# Side-chain replacements in a minibinder against 6-carboxy-5,6,7,8-tetrahydropterin synthase

The target, 6-carboxy-5,6,7,8-tetrahydropterin synthase, has the sequence: MPIIRATRYHDISCGHRVVDHEGKCQFLHGHNYRVHFHCEADALDHLGRIIDFGVIKSTLCQWLEDNWDHRMVLWHRDPLLPALLVIEPSIVTVPFNPTAENIAAHLLTVVGPQVLPPTVRLVRVVVDETRKCSCEAAI

The starting design is an 82-residue minibinder: GIRTYTAPVFKMVNGELVLIKTVTFTLDKDNPSEVNDIVVPAKPDDDIIALVWREGESRAQPLGIEVENLNEGEKVVKIREQ

Predicted starting complex, target first:
Amino acid sequence: MPIIRATRYHDISCGHRVVDHEGKCQFLHGHNYRVHFHCEADALDHLGRIIDFGVIKSTLCQWLEDNWDHRMVLWHRDPLLPALLVIEPSIVTVPFNPTAENIAAHLLTVVGPQVLPPTVRLVRVVVDETRKCSCEAAI
Amino acid sequence: GIRTYTAPVFKMVNGELVLIKTVTFTLDKDNPSEVNDIVVPAKPDDDIIALVWREGESRAQPLGIEVENLNEGEKVVKIREQ
């Protein structure tokens, strides 16, 4: 039996930093992230689909738009966070150091199950951080 | 197109942000190689933080920001479109 997946990507622009990084990522900076969502289902629907691509848009892609797009995303334990919140109260906090790897894993294991219909599983997330660099998380 | 930005540049002192200066500048969003340099007085071990707002926007913008030493008494904050 072939593995059948439905995929869609979504682009966001967000700022972050990686706490204790040795190089450039230690500074607060932005990326244009491209996030690819790969979904599977228990069975195809009556039209032979895993999910309507519009539903991927209205769930996974919309979550990114509502929560992270055009926001600064910082670890809740970031030592700069108290001072930065005074001047930028719209900062979004996350319970992990926001590396591309942790971002992909969070989308896969937390966001996917929260927003997708119960018959559809998010099985792979790819986060393109630059034109040349990407990370993925998969079940 | 040309975008106008304002960037306050801070030094971290004992857990507090101390404003060094604020600079207003432009970047062409269609020219990804364009960089705006802001030179600030700073020792090599000073923590320098910059935030950038676009004219008319209420949230800090997620631009490319790098901080480099220029000499023993100065750092440069380099800001670019992403």

The site on the target combines strand residues (S13–G15 and H29–N32), a nonpolar helical patch (L80, A83, L84 and I87), and loops that include F27, L28, D69–M72, E88 and S90. All structures and binding effects described here are computed rather than measured. Each mutant is made from, and compared with, the best design so far, called the parent sequence. Replacements always refer to the binder.

## L51K

It would seem that L51K leaves predicted affinity for the target lower. Binder L51, in strand 4, rests against target I87, whereas the lysine mutant cannot be placed reliably. A likely reason is the cost of pressing a charged group against a nonpolar surface.

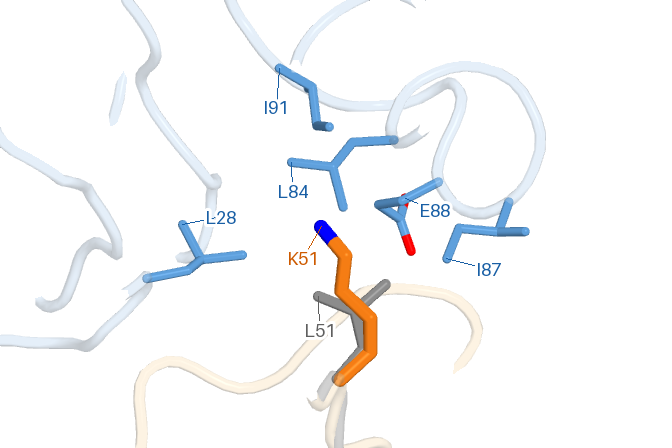
L51K overlaid on the parent's pose, with the old side chain gray, the new one orange, and target L28, L84, I87, E88 and I91 blue. The close-ups each come from a single predicted structure, whose polar contacts are dashed; some don't hold up in repeat predictions, and the text doesn't count them.

## F10L/I49W

Predicted binding, given F10L/I49W, drops. In the parent sequence, F10 lies against target I87 and I49 grazes target L80 and L84; the mutant has no dependable bound arrangement. Leucine may cover too little surface, or tryptophan may crowd the helix, but the effects cannot be separated.

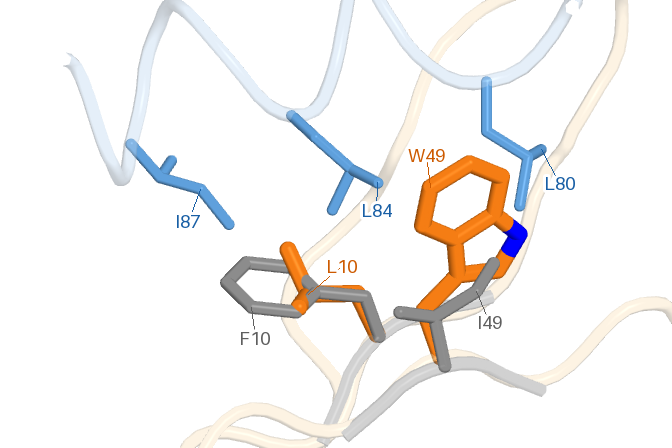
F10L/I49W overlaid on the parent's pose, beside target L80, L84 and I87.

## D47E

The D47E mutant is set against the parent sequence, and its computed binding is indistinguishable. Binder D47 has no persistent partner, and the longer glutamate only brushes target R17 and L80, apparently too lightly to matter.

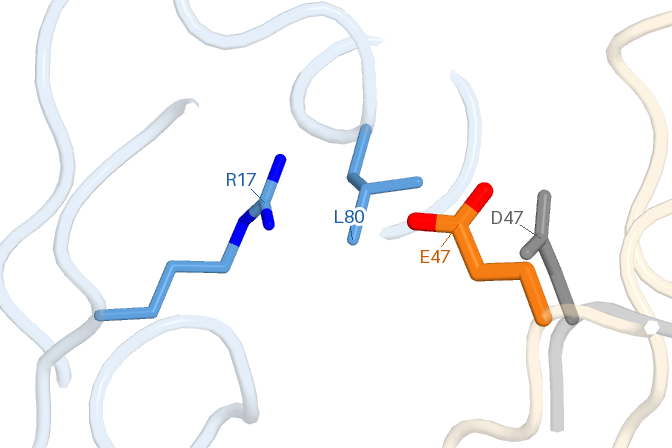
D47E with target R17 and L80.

## L63V

With L63V, the modelled complex seems just as tightly bound. Both residues form a backbone-to-backbone hydrogen bond with target G30, an interaction that need not depend on the side chain. Binder Q82 also gains contact with target H31 and N32, without evident benefit.

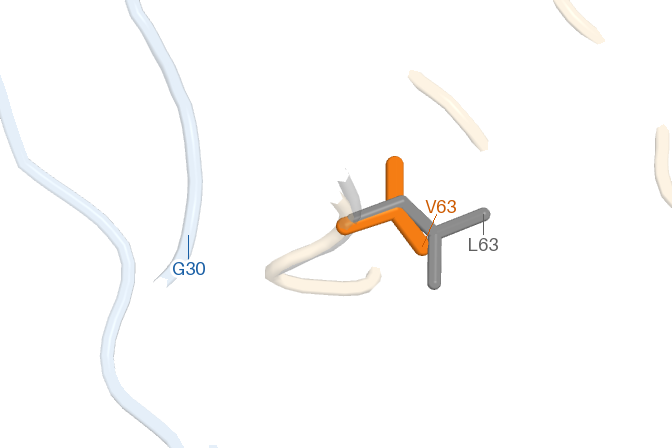
L63V beside target G30.

## Q82H

Q82H appears to leave predicted affinity where it was. The binder's terminal glutamine hydrogen-bonds to the backbone of target G30. Histidine trades that bond for one to target N32 and extends its packing from G30 to H31 and N32, keeping its own backbone bond to N32. Loss and gain may cancel.

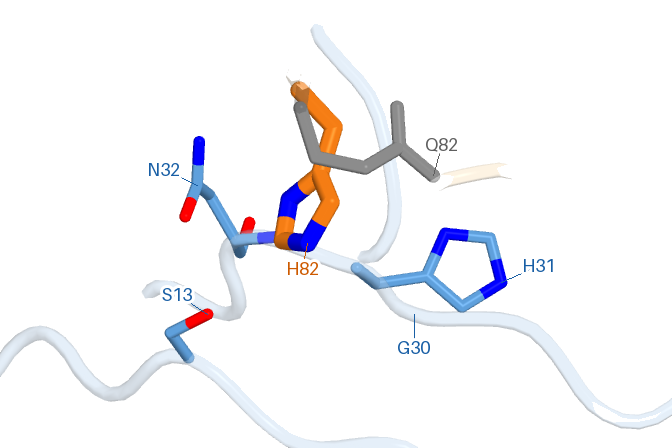
Q82H with target S13, G30, H31 and N32.

## Q61N

Given Q61N, expected binding to the target falls. Binder Q61 only skims target H70 and M72, yet the shorter asparagine leaves the binder without a convincing placement. Such marginal contacts do not explain the loss.

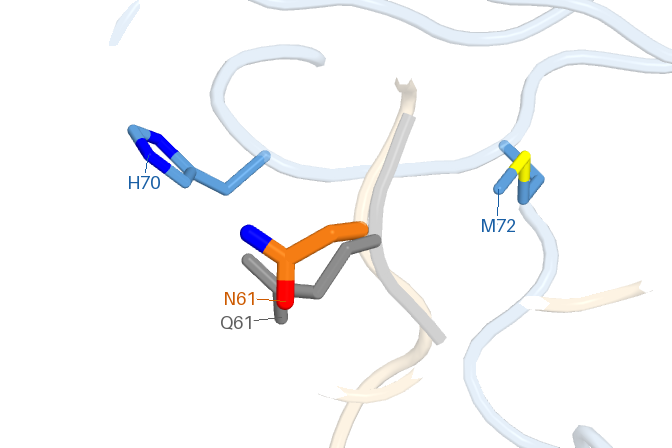
Q61N near target H70 and M72.

## P8R

Compared with the parent sequence, the P8R mutant shows superior predicted binding. Binder P8 makes no lasting contact, and arginine only grazes target I87. Elsewhere, however, binder I49, W53 and I65 gain packing against target L80, I87 and H29, respectively. Proline lacks a backbone amide hydrogen and often disrupts sheets, so removing it from strand 1 may help the sheet seat itself. P8R is carried forward.

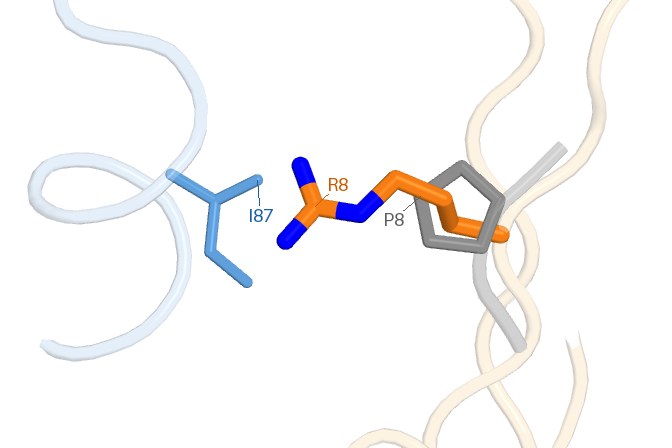
P8R with target I87.

## E16G/Q82I

With E16G/Q82I, the modelled complex seems more tightly bound. Binder position 16 has no steady partner before or after. Isoleucine at 82 gives up the hydrogen bond to target G30, keeps its backbone bond to target N32, and packs along G30, H31 and now N32. Binder L51 also reaches target L28. Neither replacement can be credited alone, and both join the parent sequence.

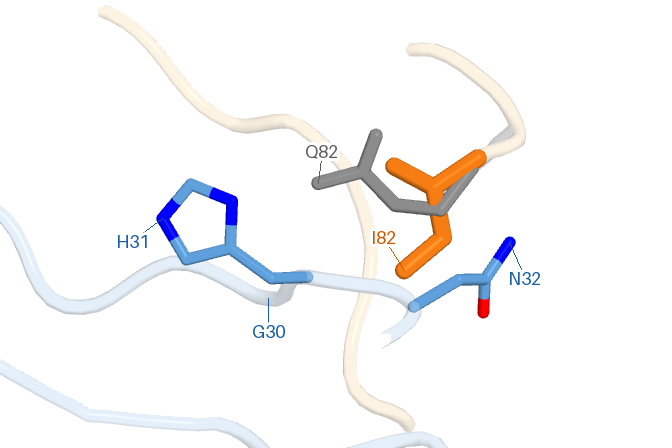
Q82I against target G30, H31 and N32.

## M12A

It would seem that M12A leaves predicted affinity far higher. Both methionine and alanine, in binder strand 1, contact target L80, so the contacts alone do not explain the gain. Possibly a methyl group fits here without the crowding or loss of flexibility that a long side chain incurs. The parent sequence now includes M12A.

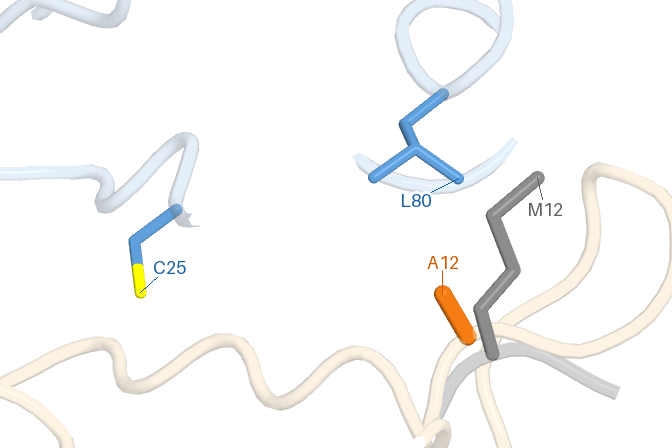
M12A with target C25 and L80.

## I82N

Computed binding, given I82N, stays level. Asparagine loses the isoleucine's packing along target G30–N32, but gains a hydrogen bond to the G30 backbone and retains the backbone bond to N32. Polar and nonpolar contacts appear roughly interchangeable here. The parent sequence keeps I82.

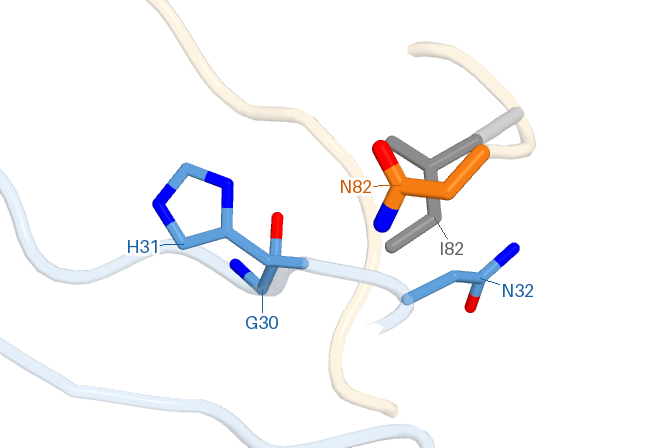
I82N beside target G30, H31 and N32.

## R59M

Set against the parent sequence, the R59M mutant is far inferior in predicted binding. Binder R59, in a loop, packs against target R71 and S90 despite the like charge of R71. Methionine removes that apparent repulsion, yet no reliable complex emerges. Arginine's shape or polar tip may matter more than the nearby charge.

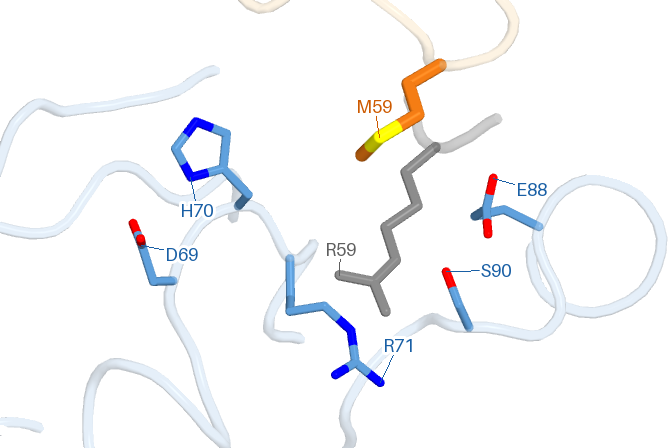
R59M among target D69, H70, R71, E88 and S90.

## R59Y/I65Y

With R59Y/I65Y, the modelled complex seems much more loosely bound. In the parent sequence, R59 meets target R71 and S90, and I65 meets target H29; the mutant's placement is uncertain. Either rigid aromatic ring could fit poorly, and the pair does not reveal which.

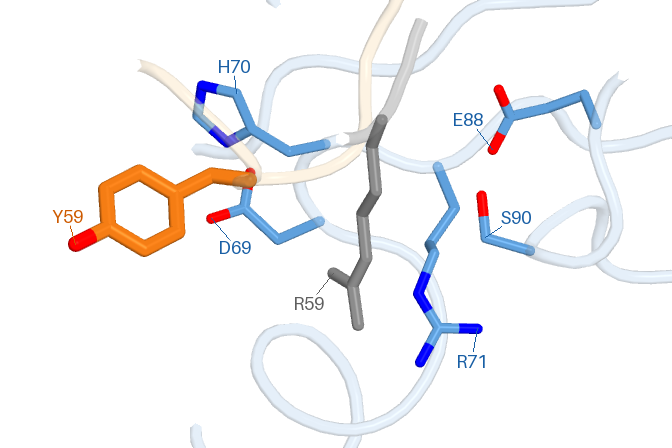
R59Y overlaid on the parent's pose, near target D69–R71, E88 and S90.

## K43D/I82N

K43D/I82N appears to leave expected affinity unchanged. Binder position 43 makes no sustained contact in either form. N82 hydrogen-bonds to the backbone of target G30, but lacks the isoleucine's packing and backbone bond to target N32. Binder E66 regains a salt bridge with target K24, seen in the starting design, which may offset those losses. Neither replacement is retained.

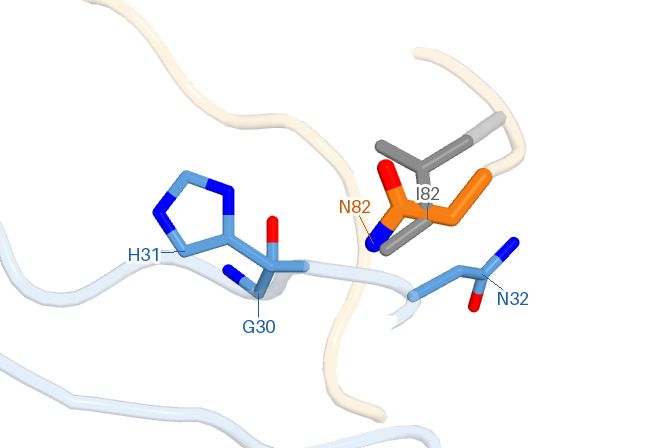
I82N with target G30, H31 and N32.

## V67L

Given V67L, predicted binding holds steady. Valine and leucine in binder strand 5 both lie against target F27, which suggests room for an extra carbon but no reward for it. The parent sequence keeps V67.

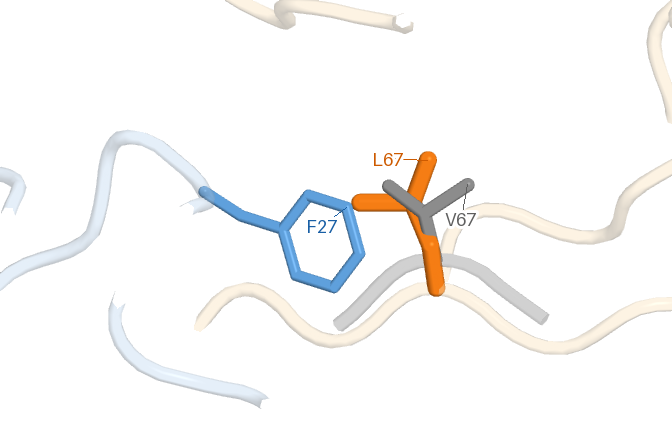
V67L against target F27.

## I49W/R59Y

The I49W/R59Y mutant is compared with the parent sequence, and its computed binding is far weaker. Binder I49 ordinarily contacts target L28 and L80, and binder R59 contacts target R71 and S90; the mutant has no trustworthy pose. Both replacements have appeared in other unfavorable pairs, so poorly fitting rings are plausible, but neither is tested alone.

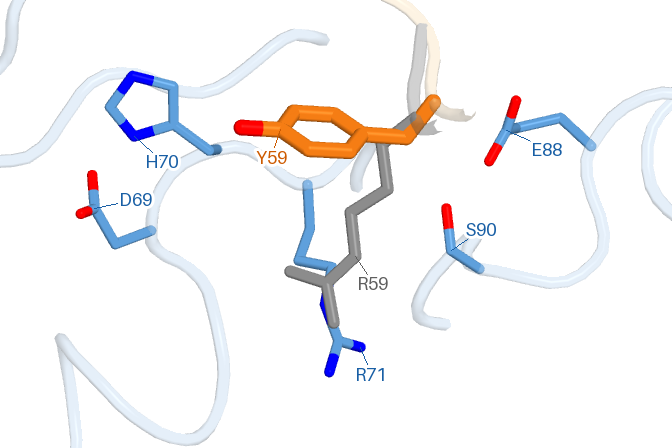
R59Y superimposed on the parent's pose, with target D69–R71, E88 and S90.

## F10S

With F10S, the complex is predicted to be far more loosely bound. Binder F10 covers target I87, and the serine mutant cannot be positioned with confidence. A small polar side chain probably cannot replace the ring's nonpolar surface, whether at the interface or within the binder's fold.

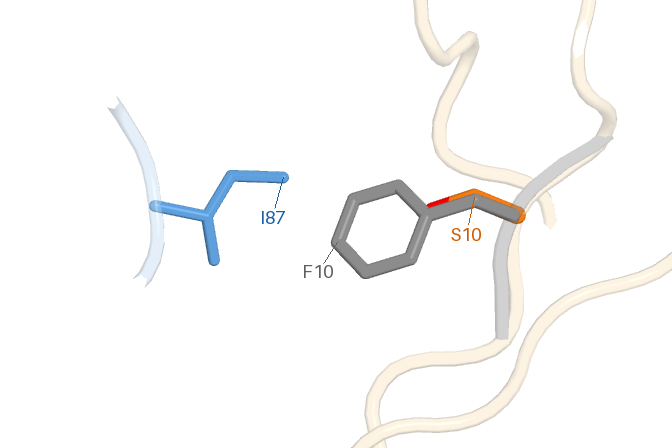
F10S overlaid on the parent's pose, beside target I87.

## P8R/M12A/E16G/Q82I and the target's preferences

The best design overall carries P8R/M12A/E16G/Q82I, has a confidently modelled interface, and is predicted to bind far better than the start: GIRTYTARVFKAVNGGLVLIKTVTFTLDKDNPSEVNDIVVPAKPDDDIIALVWREGESRAQPLGIEVENLNEGEKVVKIREI

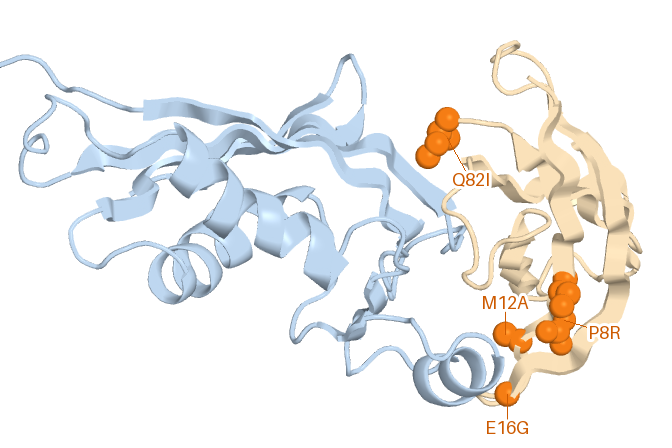
The whole final complex, with the target pale blue, the binder pale orange, and side chains that differ from the start as orange spheres.

The predictions favor a nonpolar binder face against the target's helical patch and neighboring L28. Binder F10, L17, L51 and W53 converge on target I87, while binder A12 and I49 meet target L80. Size matters by position: phenylalanine is preferred to serine at 10, but alanine to methionine at 12. Nearby, arginine is favored over proline at 8, perhaps through its effect on the strand.

Hydrogen bonds link binder W53 and the A60 backbone to target E88, and the backbones of binder L63 and I82 to target G30 and N32, respectively. Binder P62 packs against target S13, C14 and H70, while binder I65 and V67 cover target H29 and F27. There is latitude at binder 63 and 67, which accept valine or leucine, and at 82, which accepts polar or nonpolar side chains.

The predictions also favor keeping binder R59 and Q61, although one faces a like charge and the other made only marginal contact when tested. They argue against lysine at 51, serine at 10, methionine at 59 and asparagine at 61 and, on the weaker evidence of paired replacements, against large aromatic rings at 49, 59 and 65.